The starting design is a nanobody that lies against the strands of YscW, a type III secretion chaperone from Pseudomonas, touching it with both CDR3 and the framework.

Target sequence: MRKTLLFSVFLALGGCVSVPSPPAPLIDVRGQVRTPSPISQPAYVSVRLYSVTQQQLRLVAQARYRVTALPLHFAFRLMPTQVVGDSLLVRSELAWSDDGAVQSRSWQSVVPGESMNMQLGQLPCYPKCTISAATK

Starting nanobody: EVQLVESGGGLVQPGGSLRLSCAASGFTFSSYYMSWVRQAPGKGLEWIGRIDPGGSAYYNPSLQSLVTISRDNSKNTLYLQMNSLRAEDTATYYCARAAKDDPDFPDYWGQGTTVTVSS

Co-folded model of the target and the binder:
Amino acid sequence: MRKTLLFSVFLALGGCVSVPSPPAPLIDVRGQVRTPSPISQPAYVSVRLYSVTQQQLRLVAQARYRVTALPLHFAFRLMPTQVVGDSLLVRSELAWSDDGAVQSRSWQSVVPGESMNMQLGQLPCYPKCTISAATK
Amino acid sequence: EVQLVESGGGLVQPGGSLRLSCAASGFTFSSYYMSWVRQAPGKGLEWIGRIDPGGSAYYNPSLQSLVTISRDNSKNTLYLQMNSLRAEDTATYYCARAAKDDPDFPDYWGQGTTVTVSS
Repeated sequence: MRKTLLFSVFLALGGCVSVPSPPAPLIDVRGQVRTPSPISQPAYVSVRLYSVTQQQLRLVAQARYRVTALPLHFAFRLMPTQVVGDSLLVRSELAWSDDGAVQSRSWQSVVPGESMNMQLGQLPCYPKCTISAATK
Repeated sequence: EVQLVESGGGLVQPGGSLRLSCAASGFTFSSYYMSWVRQAPGKGLEWIGRIDPGGSAYYNPSLQSLVTISRDNSKNTLYLQMNSLRAEDTATYYCARAAKDDPDFPDYWGQGTTVTVSS
């Protein structure tokens, strides 16, 4: 609800007036997560955005979705100060329970101005991956 | 600190071959999956393949006939052999260490070495 007719009162004082700078444009990273075949049960899908900084990945944002079908649509809206480095990567993972073993996953670089199409790759143990089999 | 330093890039004519090397330090190289990734100018990152600690390699199917990944754990060195190079193989090639939870997902990268395929 906060409409910003912020400070007409400042104009009445006659002193130095500091005009706020407009906010920097948000960085928009969006796409779909898809699977080779329909899922037969509800799934938890995580989507994590990383920046490449000083030769290392740094987690910038993440979202987690509970879905009964794919594809799912994801979007990140980020301040420029949240993104440091020259490249962005998105990692997606699917599991059958919250914090469960990963069943399928994918990663992809972000190409500026393009919506992502993330096709999950099933692990060899799919659909019956366990924590010990998935974490090697 | 983890360091990965690629070398061996340069200019090569179409049809030529090139071997890239990656010197690793700051971690137990012999216990990690390692991978190669490349980025052509103006394109996204393309995964080339990975190699397990024991030396078994797995490749991007579209590149499998062109590349061979090997490692020498006694020298902490990863290798990429490329053959029958074409102009579309022009890219910066990166050595990467795989995350412990995903052999295909890189968590540390080198600075890259540039390969230019041109007549």

Numbering runs sequentially along each chain, not by an antibody scheme. All structures and binding effects here are computed predictions, not experimental findings.

The binder's V37, L45, W47, F105 and P106 gather around target W107. Nearby, binder D101 and D102 form salt bridges with target R91, and D102 also pairs with target R105. Further along, binder Y108 and W109 hydrogen-bond to target Q56 and Q55, respectively. This design is the current lead as we begin.

The first candidate is Y108F, at a tyrosine that rests on target Q56 as well as hydrogen-bonding to it. My guess from the prediction is that Y108F leaves binding about unchanged, and it is not kept. The phenylalanine loses the hydrogen bond but lies against target Q55 and Q56, so the hydroxyl seems dispensable.

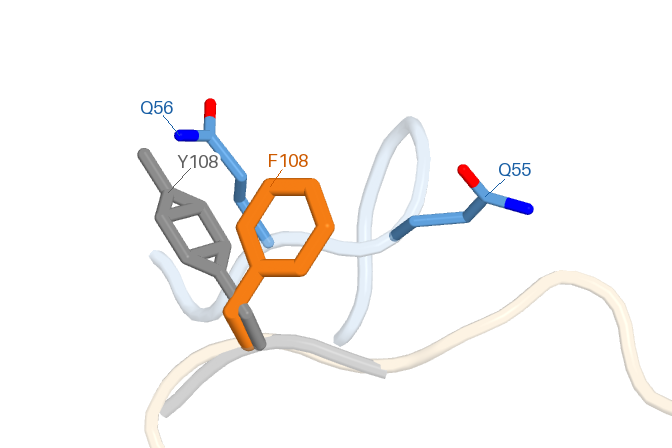
Y108F beside target Q55 and Q56, with the old side chain gray, the new one orange and target residues blue. Here and below, any dashes link polar atoms that lie close in one sampled model; the text follows the consensus of the predictions, so the two can differ.

F105Q replaces a ring nestled among target Y50, L57, R91 and W107. The model suggests it strongly disfavors complex formation. No reliable pose emerges, but a polar amide is probably a poor match for this largely hydrophobic patch.

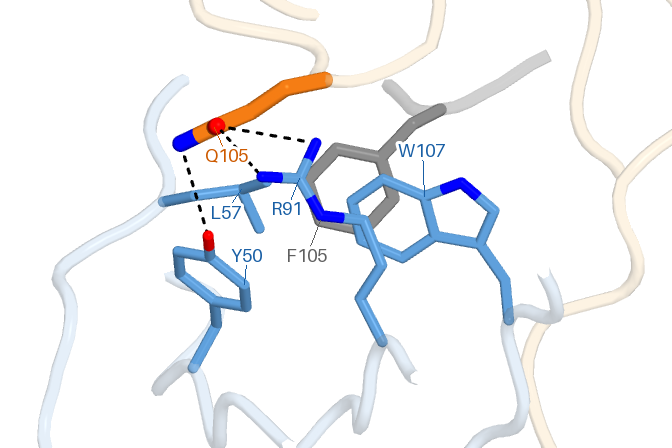
F105Q with target Y50, L57, R91 and W107.

P106G removes the proline lying against target W107. Relative to the current lead, it greatly weakens the predicted association. The binder cannot be placed with confidence; I suspect glycine both gives up the contact with the indole and loosens a loop that proline restrains.

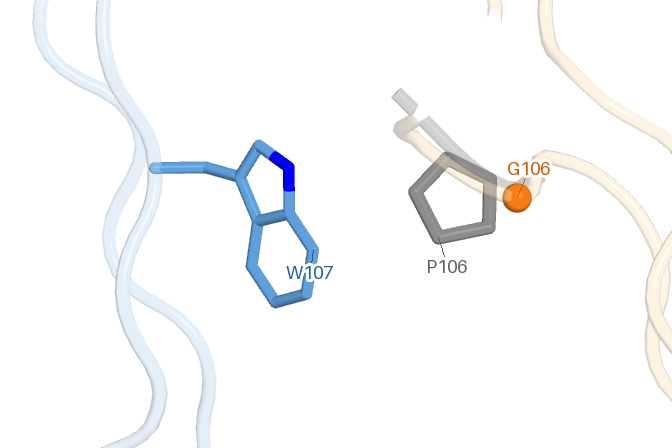
P106G beside target W107.

D101Q neutralizes an aspartate that pairs with target R91, makes a backbone hydrogen bond to target R105 and sits near the like-charged target E93. By prediction, it may render the binder far less potent at binding. There is no dependable geometry to inspect, but losing the salt bridge plausibly outweighs any relief of repulsion.

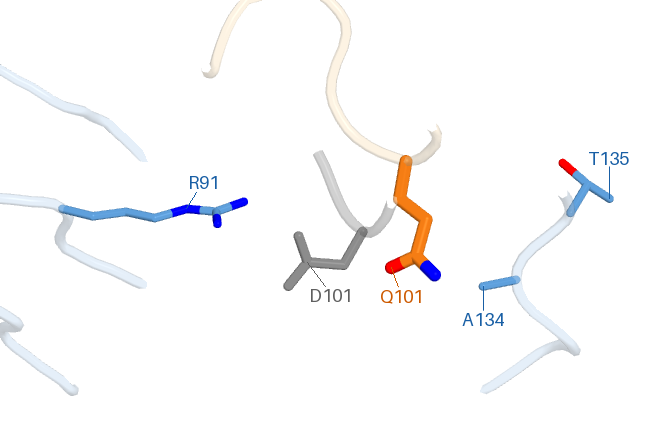
D101Q with target R91, A134 and T135.

D107K reverses the charge of a residue that only grazes target Q55, Q56 and L57. The computed verdict on binding: worsened. Lysine grazes the same residues, so the contacts do not explain the loss. Added positive charge may be unwelcome on a loop that approaches target arginines.

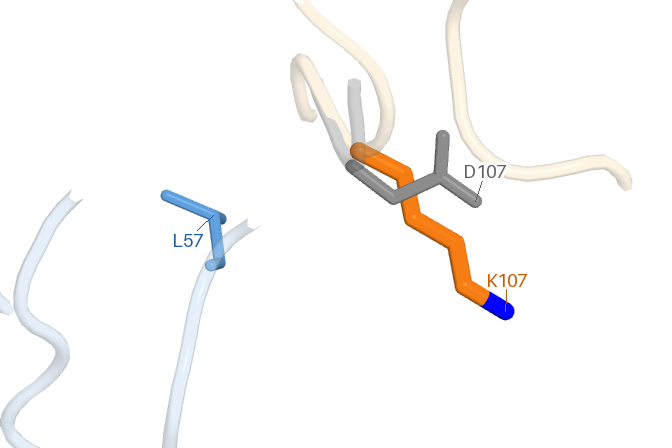
D107K beside target L57.

Next come K100W, D101M and Y108S together. Binder K100 brushes target T135 and K136, D101 pairs with target R91, and Y108 leans on target Q56. When introduced into this binder, the trio severely impairs modelled binding and leaves the pose uncertain. Losing an acid and an aromatic ring could both matter, but I cannot apportion the blame.

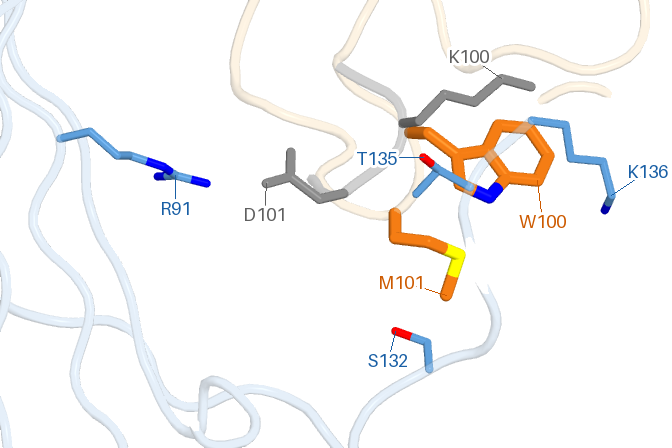
D101M and K100W with target R91, S132, T135 and K136.

Another candidate combines K100N, D104L and P106I. The lysine is peripheral, whereas binder D104 makes a backbone hydrogen bond to target W107 and P106 sits against that same tryptophan. My reading of the prediction is that the combination weakens binding greatly. No convincing complex forms in the model. That fits the earlier sensitivity of the proline, though the other substitutions may contribute.

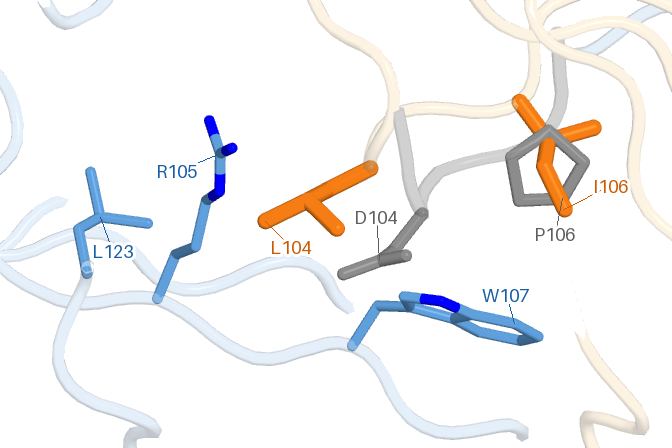
D104L and P106I, laid onto the earlier design's pose, with target R105, W107 and L123.

D107F, still on the starting design, changes the aspartate that skims target Q55, Q56 and L57. It is predicted to favor complex formation, and this candidate becomes the current lead. Binder F107 now presses against target L57, and their backbones hydrogen-bond. Binder W109 also reaches L57 and binder Q39 hydrogen-bonds to target S87, while binder L45 leaves target W107. Since lysine fared worse here, removing the acid is apparently not enough; a hydrophobic side chain probably helps this stretch settle along the target strand.

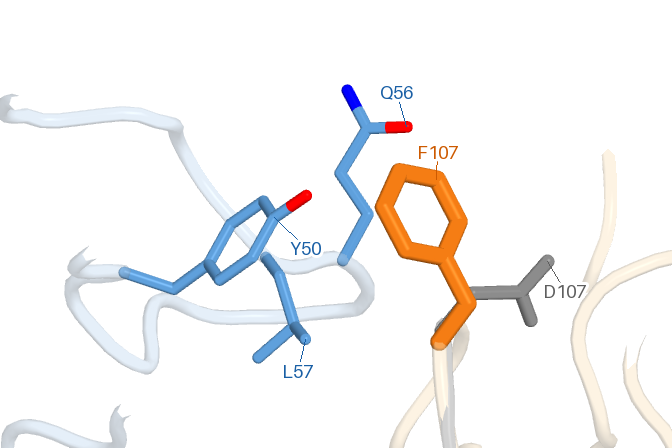
D107F with target Y50, Q56 and L57.

On that background come D101I, F105T and F107Y. Binder D101 now only brushes target R105 and T135, F105 lies among target Y50, L57, L89, R91 and W107, and F107 holds target L57. Relative to the current lead, the set sharply weakens the computed association. Without a trustworthy pose I can only suspect that threonine is too small and polar for its patch; none of these substitutions is tested alone.

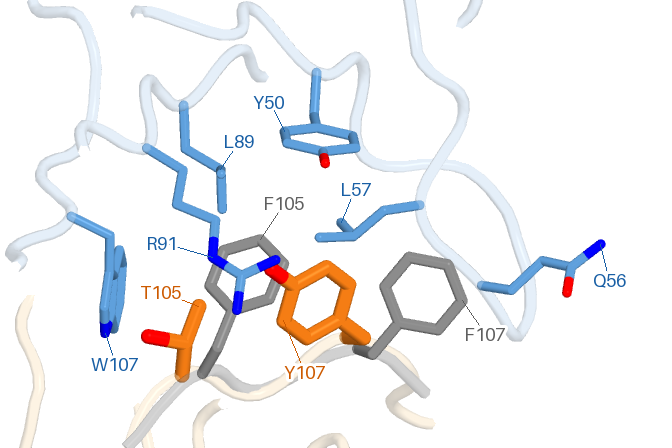
F105T and F107Y, laid onto the earlier design's pose, with target Y50, Q56, L57, L89, R91 and W107.

Y108H swaps the ring resting on target Q56 for an imidazole. It is expected to render the binder less potent at binding than the current lead. Histidine makes only glancing contact with target Q55. Despite some new packing by the framework, binder F105 loses target L89 and binder W109 loses target L57. Given that phenylalanine was tolerated earlier, this position seems to prefer a larger, less polar ring.

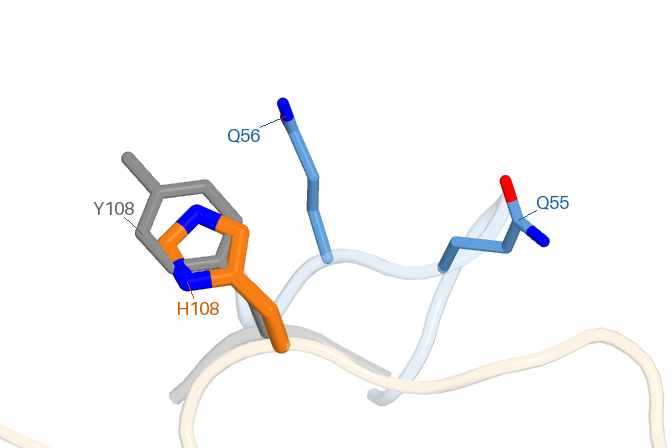
Y108H beside target Q55 and Q56.

P106L puts leucine where proline meets target W107. The predicted verdict on binding: much worsened, with no well-defined pose. As glycine and leucine both do badly, proline's compact shape or backbone restraint probably matters more than hydrophobicity alone.

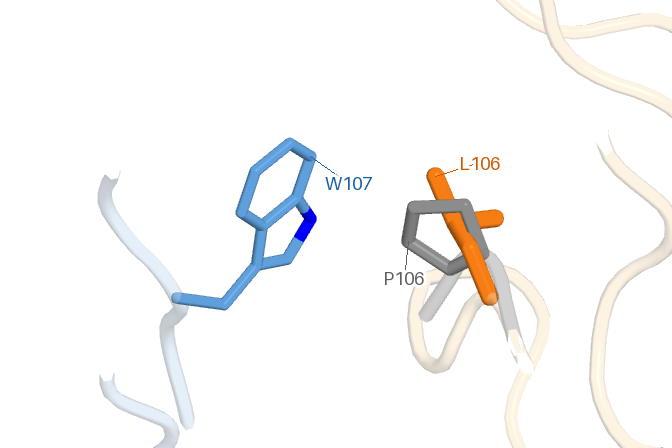
P106L, laid onto the earlier design's pose, beside target W107.

P106A, F107L and Y108D alter consecutive residues that lie against target W107, L57 and Q56, respectively. Introduced together, they are predicted to impair binding severely. The model settles on no clear arrangement. Stripping the rings from this stretch presumably spoils its fit, although the individual effects cannot be separated.

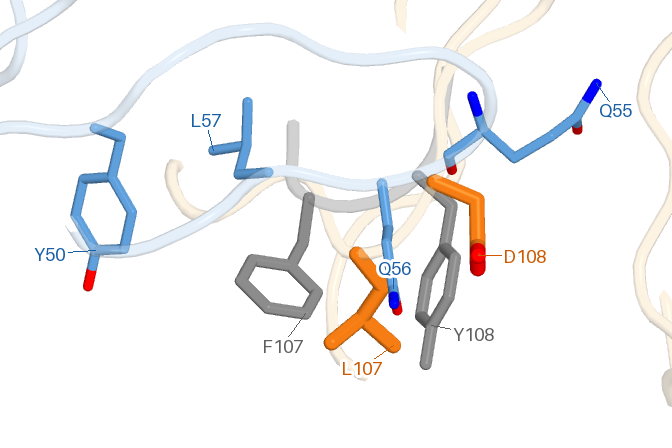
F107L and Y108D, laid onto the earlier design's pose, with target Y50, Q55, Q56 and L57.

The next candidate carries D101R, P103W and Y108H. Binder D101 lightly touches target R105 and T135, P103 has no consistent partner, and Y108 rests on target Q56. My guess, following the model, is that these weaken binding greatly. The arginine lies against target T135 and makes a backbone hydrogen bond to target R105, which the tryptophan just grazes. Histidine keeps target Q56, while binder W109 loses target L57. These contacts hardly account for so large a drop. Y108H is already unfavorable alone, and a positive charge near the target's arginines may add to the cost.

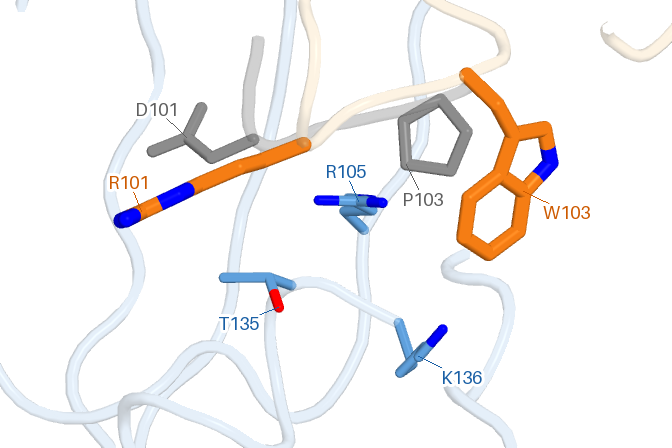
D101R and P103W with target R105, T135 and K136.

F105L trims the side chain surrounded by target Y50, L57, L89, R91 and W107. By the calculation it likely favors complex formation, and it joins F107 in the current lead. Leucine gives up L89 but keeps the rest of the patch. Binder D104 gains salt bridges with target R91 and R105, and binder W109 shifts its packing from target L57 to Q55. I infer that leucine, unlike glutamine, preserves the hydrophobic contact, while its smaller bulk lets the neighboring acid reach the arginines.

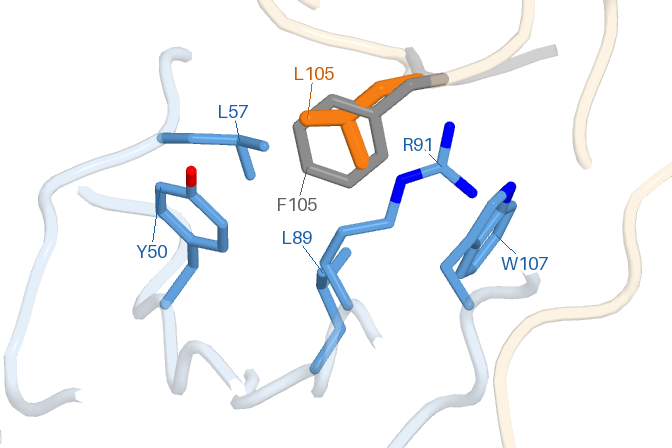
F105L with target Y50, L57, L89, R91 and W107.

Y33D, D101E and P103D then arrive together. In the current lead, Y33 of CDR1 skims target K136, D101 skims target R105 and T135, and P103 now lies against target R105. Relative to that design, they strengthen the predicted association, and all three are carried forward. Neither D33 nor E101 holds a steady contact, but D103 forms salt bridges with target R91 and R105. Binder D102 gives up its bridge to R91, escapes the like charge of target E93 and gains a backbone hydrogen bond to target R105. Better placement of negative charge is a plausible explanation, though no single substitution can be credited.

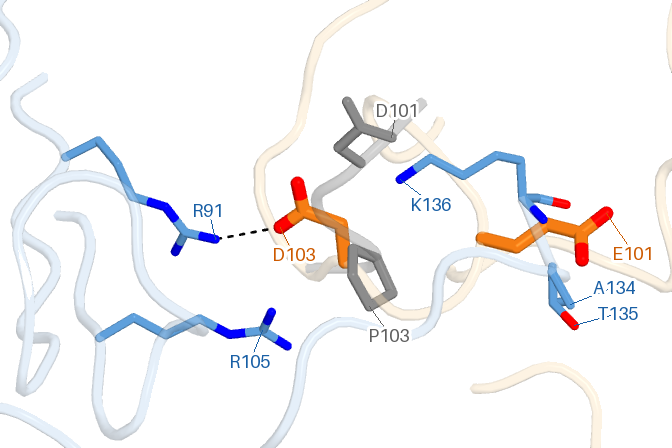
P103D and D101E with target R91, R105, A134, T135 and K136.

L105F restores the aromatic ring where leucine contacts target Y50, L57, R91 and W107. In this binder it greatly impairs predicted binding, so leucine stays. Phenylalanine adds contact with target L89, as does binder L45. However, binder D104 loses its bridge to target R91, F107 loses target Q56, and L45 loses target S87. The extra bulk probably displaces its neighbors, which agrees with the forward substitution.

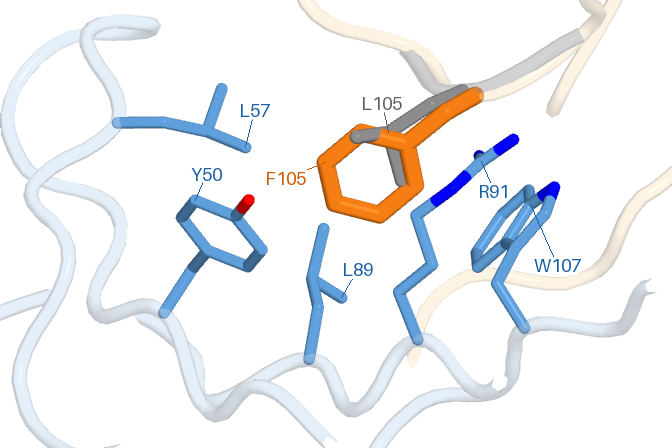
L105F with target Y50, L57, L89, R91 and W107.

The best design overall carries Y33D, D101E, P103D, F105L and D107F. It is predicted to bind far better than the starting nanobody, and its interface is modelled with confidence.

Final sequence: EVQLVESGGGLVQPGGSLRLSCAASGFTFSSYDMSWVRQAPGKGLEWIGRIDPGGSAYYNPSLQSLVTISRDNSKNTLYLQMNSLRAEDTATYYCARAAKEDDDLPFYWGQGTTVTVSS

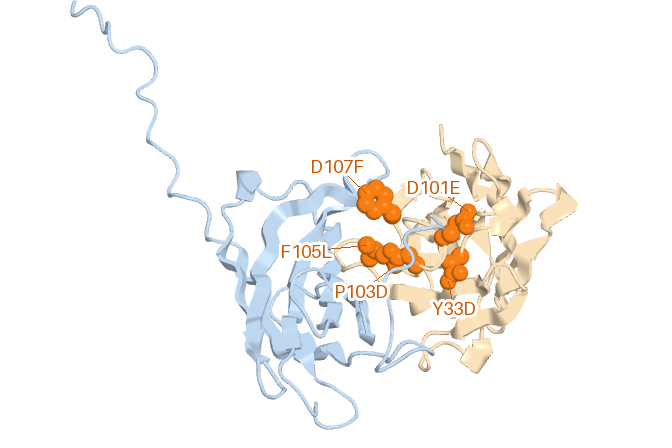
The whole final complex, with the target pale blue, the binder pale orange and side chains that differ from the start as orange spheres.

Against YscW, the predictions favor a CDR3 with an acidic stretch followed by a hydrophobic one. Aspartates at binder positions 102 to 104 face target R91 and R105, with D103 and D104 making the salt bridges. Position 105 does best with leucine against target Y50, L57, R91 and W107, and position 106 with proline against W107. Phenylalanine at 107 suits target L57, and position 108 favors tyrosine on target Q56, with phenylalanine tolerated in the starting design. The binder's framework completes the surface: Q39 and L45 at target S87, W47 at target W107, and W109 at target V52 and Q55.

The predictions argue against replacing the binder's proline at 106, putting a polar residue or the bulkier phenylalanine at 105, and using lysine at 107 or histidine at 108. They also favor keeping an acid at 101: although it makes no steady contact in the final design, every candidate without one fares much worse, mostly alongside other substitutions.